Designing a minibinder for a Streptomyces bohaiensis cupin

The target is a cupin domain-containing protein from Streptomyces bohaiensis, with this sequence: MPTHQIPLTGRTVTTDHTPSGLARTITSEAMGVSVTFLRSAEESSDGSVETEVFLRAGGHGPPLHVHTGFEETFTTLEGPLSFDVGDRKGLLLPVGESLNVPPGLAHRYYNSGDQPAVFRFVARPGLAYERSLRASFGREAEGRSTRMGLPRNPLEAALVIEASDSLVVGVPLGLQRRLVGAAAGLARRLGMQRRLDPHLAPRHDLP

The binder starts as: MDDYDDYNFEYQIEYIVQLIMFLILIIFILFNGNNPDSLEDIVKLYFKLEKIFNKMMKIIEEIEKKRKKKK

Predicted starting complex, target first:
């Protein structure tokens, strides 16, 4: 997938890895998405994470979801990028325009056009976003995810859902967090965090 | 957008099935947590639930493949 280095705040990248050795570009074949970390969490002084995202024609992000602990900003750089956000459906975000999504606001993004889309994305704070993408894309690449993008193992899925702070609409948020948190706790006791750790912090081989 | 709406619906089903399985595990732990052998039983229950979950996800995948072939 092509990498686009279009400065939004003057940021560009010239390396393939972050200082700790994490890949800057990760890809999900299922979603048709390639994410390049322009500023990873380890490089951030304010806790934000900035990415540039390539989205193939017909590609999409996660399903309709809610975050409770961070906000997002999308800025369209190329091609058609559409959102369902709050009660607005099919909102086309024109090239050069930005959309802010505060915590608690349900949203999803997709490219229903026949051209690729490219957008700049910032999560504030961004650690949950970065960890969730790295874990979920990594397990997908290992063949360990369902068609819907969650790990095939439900307890491992609880770890990913907890890390992503991505909850569904229609179930009380507190109930979701309690059930997912308890299942994630069990998953950690069973040692399942080790399945995700290589994608989150590849510690061996670091300087 | 019918395909993407179907994807969103299928994800919600997968997610809710996982929540129900988590609830079952939590209830089992609450009613059996005083038993010294309860960890072994919890692990056995989890593996049974995992097998059921994986079978359900395969059925959903097959249904979706058939719907796409209707074109």
């Amino acid at each position: 997938m092509p990498t686009h280095q279009i400065p939004l705040t003057g940021r560009t990248v010239t390396t393939d890895h972050t200082p700790s050795g994490l890949a800057r570009t990760i890809t999900s074949e299922a979603m048709g998405v390639s994410v390049t970390f322009l500023r990873s969490a380890e490089e951030s002084s304010d806790g934000s994470v900035e990415t540039e995202v390539f989205l193939r024609a017909g590609g999409h992000g996660p399903p309709l979801h809610v975050h409770t602990g961070f906000e997002e900003t999308f800025t369209t750089l190329e091609g058609p990028l559409s959102f369902d956000v709050g009660d607005r459906k099919g909102l086309l975000l024109p090239v050069g325009e930005s959309l802010n999504v505060p915590p608690g606001l349900a949203h999803r993004y997709y490219n229903s056009g026949d051209q690729p889309a490219v957008f700049r994305f910032v999560a504030r704070p961004g650690l949950a976003y970065e960890r969730s993408l790295r874990a979920s894309f990594g397990r997908e690449a290992e063949g360990r995810s369902t068609r819907m993008g969650l790990p095939r193992n439900p307890l491992e899925a609880a770890l990913v859902i907890e890390a992503s702070d991505s909850l569904v609409v229609g179930v009380p948020l507190g109930l979701q967090r309690r059930l997912v948190g308890a299942a994630a706790g069990l998953a950690r006791r069973l040692g399942m965090q080790r399945r995700l750790d290589p994608h989150l912090a590849p510690r061996h081989d670091l300087p | 957008m019918d395909d993407y709406d179907d994807y969103n619906f299928e994800y919600q089903i997968e997610y809710i099935v996982q929540l129900i399985m988590f609830l079952i595990l939590i209830i089992f732990i609450l009613f059996n947590g005083n038993n010294p052998d309860s960890l072994e039983d919890i692990v056995k229950l989890y593996f049974k639930l995992e097998k059921i979950f994986n079978k359900m996800m395969k059925i959903i995948e097959e249904i979706e493949k058939k719907r796409k072939k209707k074109k």

All structures and outcomes here are computed, so statements about binding describe predicted interface quality, untested by experiment.

What happens if the binder's first helix changes tyrosine 7 to glutamine and tyrosine 11 to lysine? The variant comes out far behind in the prediction and cannot be placed reliably. Both rings originally lie against the target's Pro63 and Met148, with Tyr11 also reaching Leu150 and Val168. Flexible polar side chains may cover this greasy patch poorly. The starting design remains the template, the best design so far.

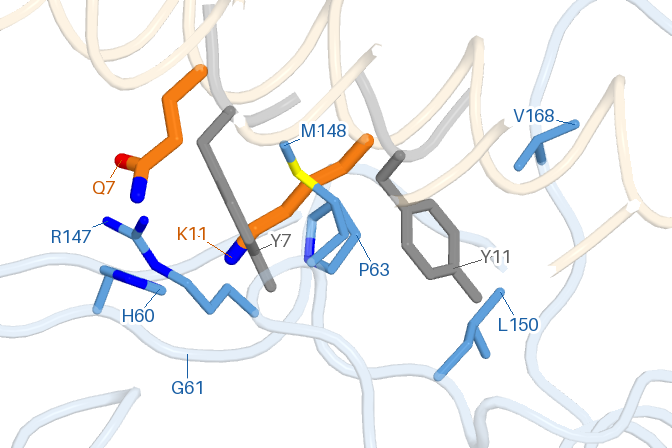
Tyrosine 7 to glutamine and tyrosine 11 to lysine near target Pro63 and Met148, with old side chains gray, new ones orange and target residues blue. Throughout, dashed lines are the polar contacts of just the one model drawn; some don't hold up in repeat predictions, and the text doesn't count them.

How about tyrosine 46 to serine and lysine 51 to aspartate, in the second helix? The modelled interaction gets much stronger, and this variant becomes the template. Ser46 gives up the ring's contacts with target Pro154 and Met192, but hydrogen bonds to Asn153 through both side chain and backbone. The binder's Gln18 also gains a hydrogen bond to the backbone of target Pro151. Position 51 makes no lasting contact, so the small serine is the likelier cause, perhaps allowing a closer fit.

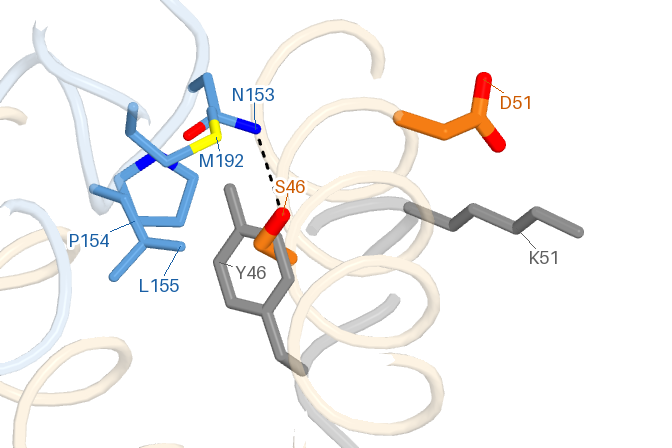
Tyrosine 46 to serine and lysine 51 to aspartate, with target Asn153, Pro154, Leu155 and Met192.

What follows from glutamate 14 to arginine in the first helix, with glutamate 50 to glutamine and glutamate 61 to aspartate in the second? Together they are predicted to diminish binding sharply, and the template stays. Arg14 loses a hydrogen bond to target Thr146, and position 61 loses a marginal contact. Neutral Gln50 still hydrogen bonds to target Asn153 but cannot keep the salt bridge to Arg144.

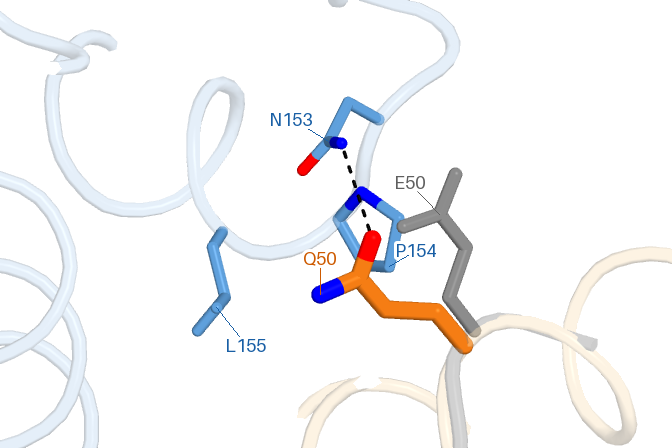
Glutamate 50 to glutamine near target Asn153 and Pro154, with the old binder laid onto the new pose.

Consider glutamate 10 to serine, glutamine 18 to asparagine, leucine 19 to alanine and leucine 49 to threonine: how do smaller side chains fare? This variant scores far below the template, with no dependable binding position, and is dropped. In the template, the binder's Glu10 pairs with Arg147, Gln18 bonds to Pro151, Leu19 meets Leu179 and Leu49 meets Pro154. Shortening all four may leave too little within reach of the target.

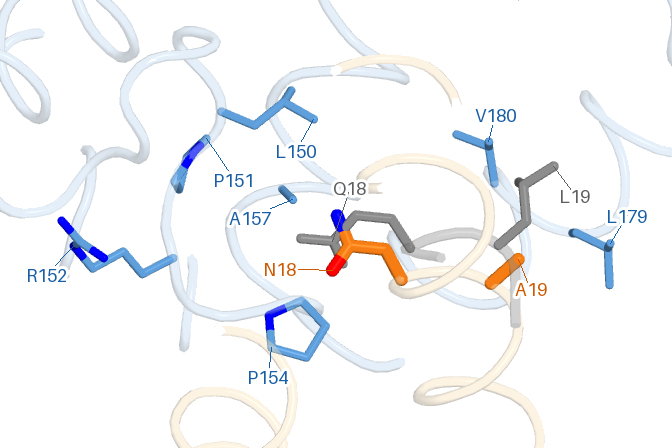
Glutamine 18 to asparagine and leucine 19 to alanine near target Pro151, Pro154 and Leu179.

And asparagine 8 to leucine with glutamate 10 to serine, early in the first helix? Predicted binding is about the same, so the template is kept. Leu8 still touches target Pro63 but loses the hydrogen bond to the Leu64 backbone, while Ser10 replaces the Arg147 salt bridge with a hydrogen bond. Neither original interaction appears essential.

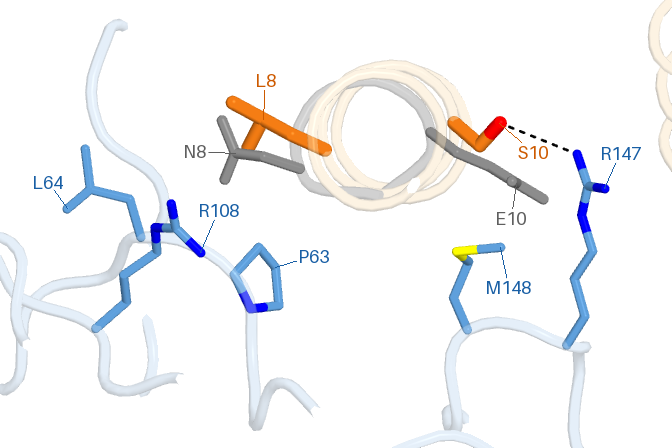
Asparagine 8 to leucine and glutamate 10 to serine near target Pro63, Leu64 and Arg147.

What do tyrosine 4 to lysine, leucine 19 to methionine and serine 46 to arginine do? The variant falls far behind in the prediction, its placement is uncertain, and it is set aside. The binder loses a ring that rests against target His60, Arg108 and Tyr110, the leucine beside Leu179, and the serine bonded to Asn153. Lysine lacks a flat face and arginine may crowd the serine's site, but their effects cannot be separated.

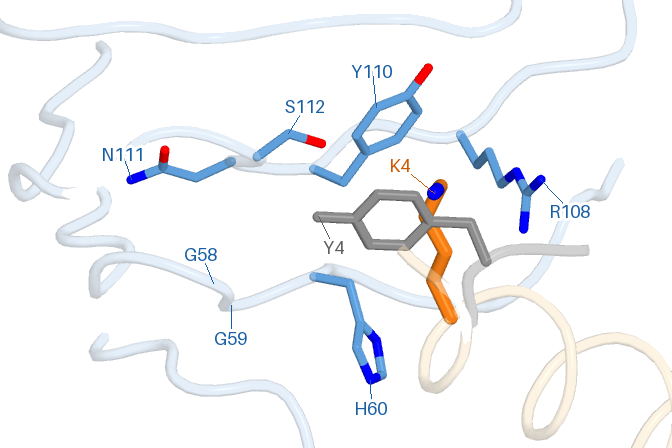
Tyrosine 4 to lysine near target His60, Arg108 and Tyr110.

What about tyrosine 4 to phenylalanine, isoleucine 29 to phenylalanine and leucine 39 to lysine? These are predicted to boost binding, and all three enter the template. Phe4 keeps a ring against target His60 and Tyr110 and adds contact with Gly58 and Asn111. Farther along the first helix, Phe29 lies against target Leu186 and Arg189, whereas isoleucine only grazed the arginine. Lys39 touches Leu190 as leucine did. Broader coverage by the rings plausibly outweighs the contacts that binder Gln18 loses.

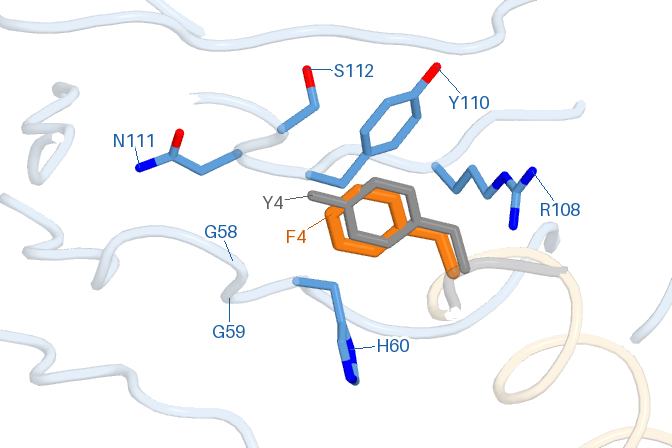
Tyrosine 4 to phenylalanine among target Gly58, His60, Tyr110 and Asn111.

Where do phenylalanine 22 to tryptophan and leucine 49 to aspartate lead? The modelled interaction gets much weaker, leaving the template in place. Midway along the first helix, Trp22 retains the hydrophobic pocket around target Ala158, Ile161 and Val180, even adding a hydrogen bond to the Pro154 backbone. Asp49 loses a faint contact with that proline, and binder Glu50 loses its bond to Asn153. Extra bulk or a charge near the proline could disturb the fit.

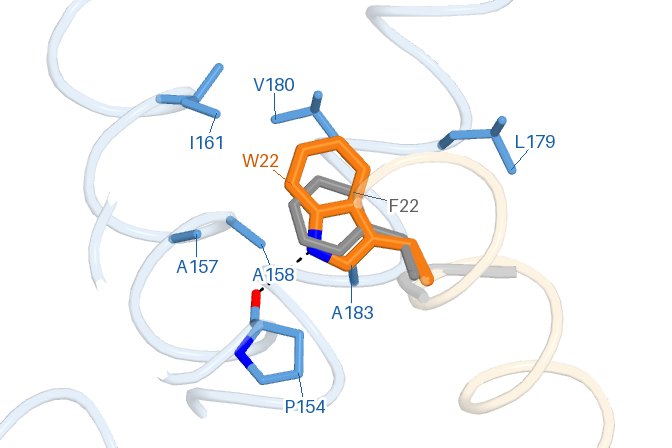
Phenylalanine 22 to tryptophan among target Pro154, Ala158, Ile161 and Val180.

How does the first helix respond to glutamate 10 to arginine and tyrosine 11 to arginine? The variant scores about level with the template and is not adopted. Arg10 loses the salt bridge to target Arg147. Arg11 no longer reaches Leu150 or Val168, but stays against Pro63 and Met148 and bonds to the latter's backbone. Its long chain and flat tip may partly stand in for the ring.

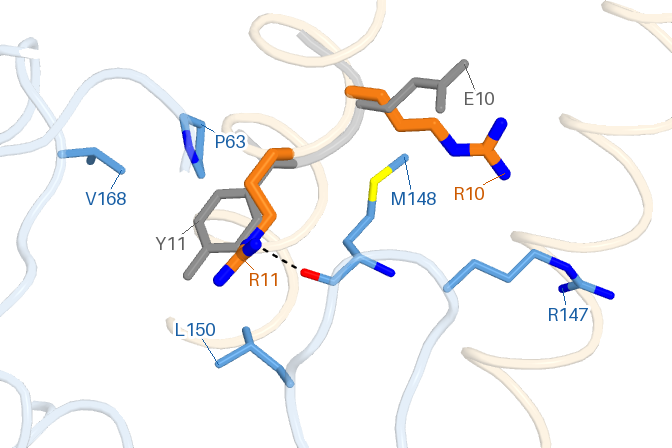
Glutamate 10 to arginine and tyrosine 11 to arginine near target Pro63, Arg147 and Met148.

What comes of tyrosine 15 to aspartate, isoleucine 26 to valine and asparagine 54 to glutamate? Predicted binding drops steeply, and none is kept. Tyr15, in the first helix, spans target Ile161, Val168 and Gln176 and hydrogen bonds to the glutamine, while Asp15 reaches only Val168. Val26 retains its contacts, and Glu54 turns a hydrogen bond with target Arg152 into a salt bridge. A short acid on a largely nonpolar surface is the main suspect.

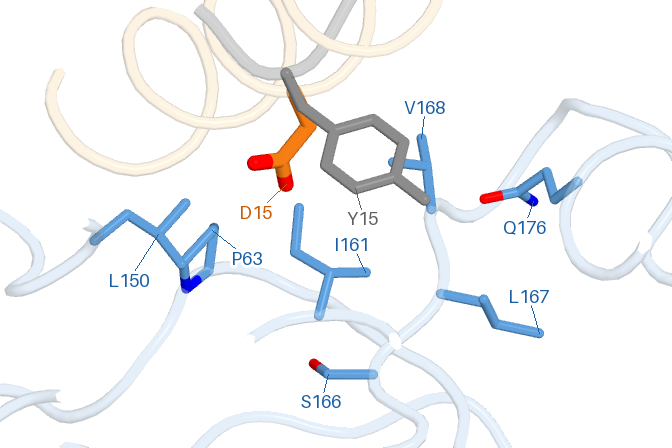
Tyrosine 15 to aspartate near target Ile161, Val168 and Gln176.

How do leucine 19 to lysine and methionine 57 to isoleucine compare? The variant comes out behind in the prediction and is discarded. Lys19 still touches target Leu179, but brings a charge to a hydrophobic spot, which may be costly. Ile57, in the second helix, makes firmer contact with Arg147. Farther away, binder Asp5 loses its salt bridge to target Arg108.

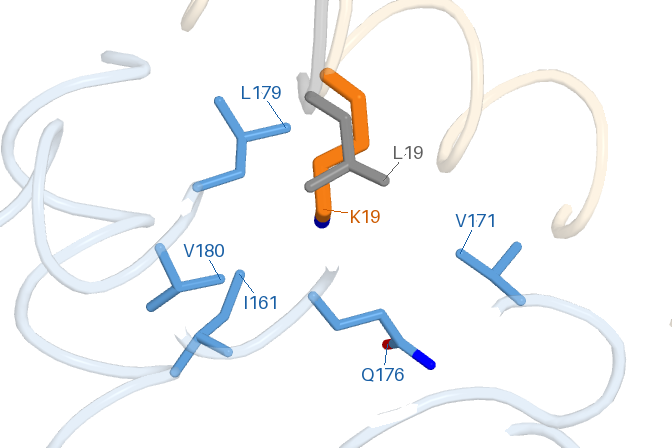
Leucine 19 to lysine near target Val171, Gln176 and Leu179.

Suppose the mutations are glutamate 14 to aspartate, phenylalanine 22 to methionine, phenylalanine 47 to methionine and leucine 49 to phenylalanine: what then? The modelled interaction holds roughly steady, as does the template. Asp14 loses the bond to target Thr146, and Met47 loses contact with Met192. Met22 fills much the same pocket as the ring, however, and Phe49 rests more fully on target Pro154. Gains and losses may cancel.

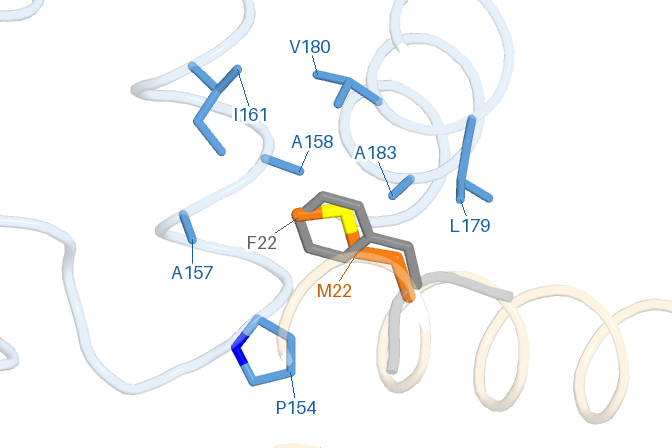
Phenylalanine 22 to methionine among target Ala157, Ala158, Val180 and Ala183.

What is the effect of phenylalanine 4 to tyrosine, serine 46 to phenylalanine and phenylalanine 47 to alanine? The variant scores far below the template, which is retained. Tyr4 adds hydrogen bonds to the backbone of target Gly58 and Asn111. Phe46 touches Asn153 without hydrogen bonding to it, and Ala47 lets go of Met192 and Arg195. Since an earlier template already carried Tyr4, the second-helix mutations are likelier to explain so large a fall.

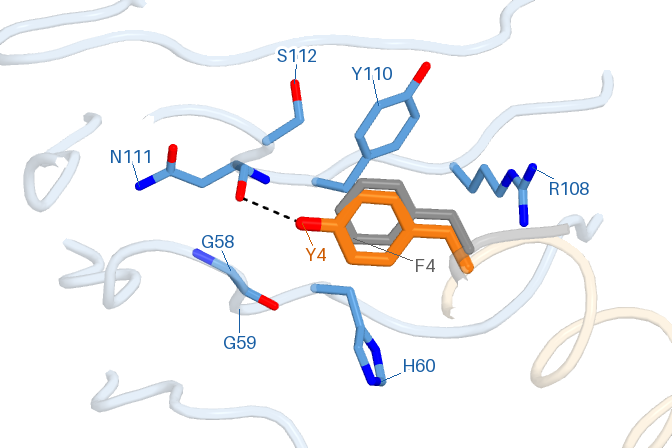
Phenylalanine 4 to tyrosine near target Gly58, His60, Tyr110 and Asn111.

What about leucine 25 to isoleucine, isoleucine 26 to valine and glutamate 50 to arginine? They are predicted to diminish binding and are not carried forward. Ile25 keeps its contacts with target Pro154 and Leu155, while Val26 loses Ala183. Arg50 forfeits both the Arg144 salt bridge and the Asn153 hydrogen bond, and a positive charge probably sits poorly near the target's Arg144 and Arg152.

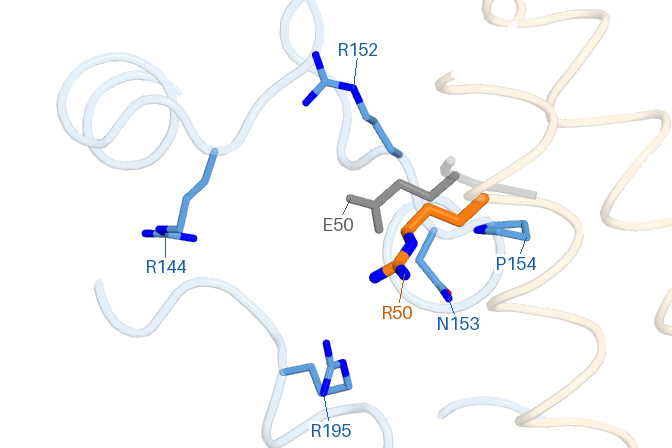
Glutamate 50 to arginine near target Arg144, Arg152 and Asn153.

What happens when the first helix takes glutamate 10 to lysine and glutamate 14 to arginine? The prediction hardly moves, and the template stands. Lys10 leaves the interface, while Arg14 loses the bond to target Thr146 and sits near the similarly charged Arg147. These contacts do not explain the tolerance. It does suggest that Arg14 was not the main problem in the earlier variant that also carried Gln50.

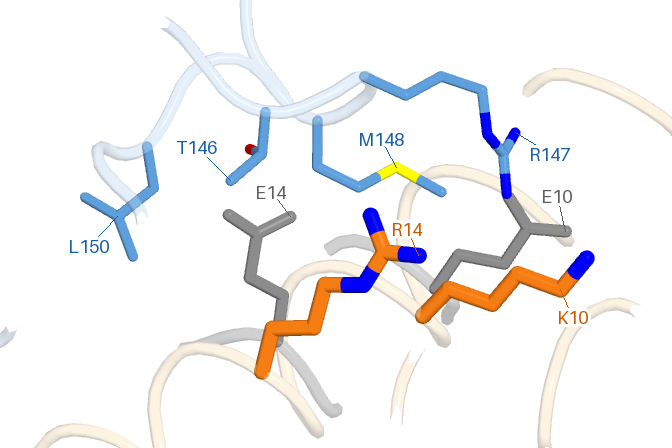
Glutamate 10 to lysine and glutamate 14 to arginine near target Thr146, Arg147 and Met148.

How do tyrosine 11 to glutamate, tyrosine 15 to phenylalanine and phenylalanine 22 to lysine fare? The variant lands far behind in the prediction, without a trustworthy placement, and is dropped. Position 15 loses the hydroxyl that bonds to target Gln176, and charges replace the rings facing Leu150 and the Ala158 pocket. Burying lysine there would probably be expensive, though no single mutation is isolated.

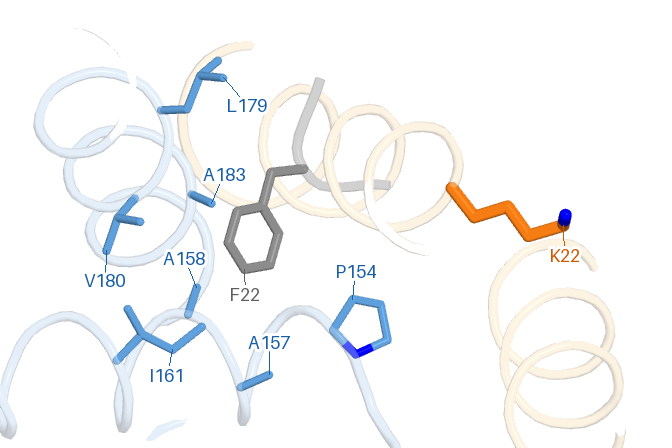
Phenylalanine 22 to lysine near target Ala158, Ile161 and Val180, with the variant laid onto the earlier design's pose.

And leucine 25 to phenylalanine with glutamate 50 to glutamine? The modelled interaction becomes far weaker, so the template is unchanged. In the first helix, Phe25 shifts from target Pro154 toward Leu186. Gln50 hydrogen bonds to Asn153 but again lacks the Arg144 salt bridge. That loss recurs whenever Glu50 is replaced, suggesting its charge matters, although the larger ring may share the blame.

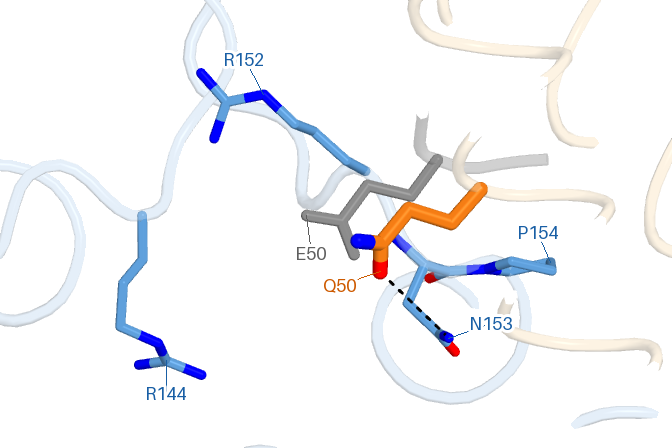
Glutamate 50 to glutamine near target Arg144, Arg152 and Asn153.

What results from tyrosine 7 to glutamine, glutamate 10 to leucine, phenylalanine 22 to methionine and leucine 23 to phenylalanine, all in the first helix? The variant comes out ahead in the prediction and becomes the template. Gln7 keeps only target Met148, and Leu10 leaves the interface. Met22 occupies the Ala158 pocket, Phe23 settles against Leu179, which leucine merely brushed, and binder Gln18 regains its bond to Pro151. The new ring and restored bond may account for the gain. Gln7 is evidently tolerable here, pointing to Lys11, or the pairing, in the first variant's fall.

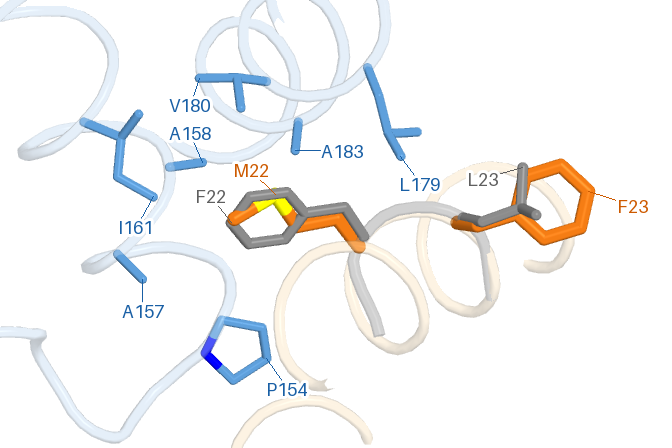
Phenylalanine 22 to methionine and leucine 23 to phenylalanine near target Ala158, Leu179 and Val180.

This design is the best overall, with a confidently modelled interface that scores far above the start: MDDFDDQNFLYQIEYIVQLIMMFILIIFFLFNGNNPDSKEDIVKLSFKLEDIFNKMMKIIEEIEKKRKKKK

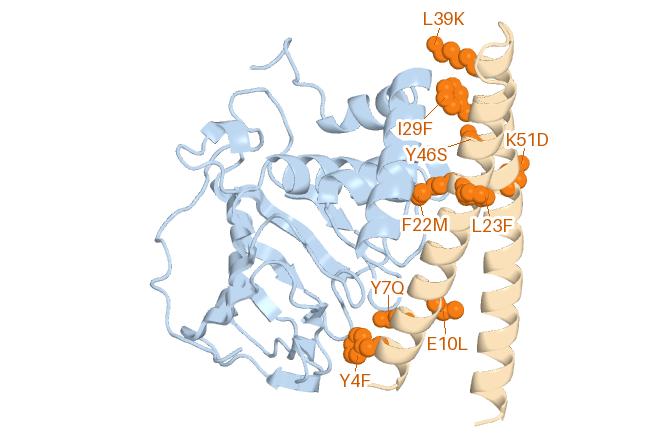
The final complex, with the target pale blue, the binder pale orange and side chains that differ from the start as orange spheres.

For this target, the predictions favor a long first helix with a largely hydrophobic face, though every inference comes from combined mutations. That face carries a ring at position 4 against target His60 and Tyr110, tyrosine or possibly arginine at 11 over Pro63 and Met148, and tyrosine at 15 beside Ile161 and Gln176. It continues with leucine at 19 and 25, isoleucine at 26, and methionine or phenylalanine in the pocket at 22. Phenylalanines at 23 and 29 extend it along the target's helix from Leu179 to Arg189.

The favored polar anchors are the binder's Gln18 at the target's Pro151 backbone, a small Ser46 bonded to Asn153, and a negative Glu50 paired with Arg144. Positions 7, 8, 10 and 14 are more forgiving. The predictions argue against charges at 15, 19 and 22, tryptophan at 22, bulk at 46 and removing the acid at 50.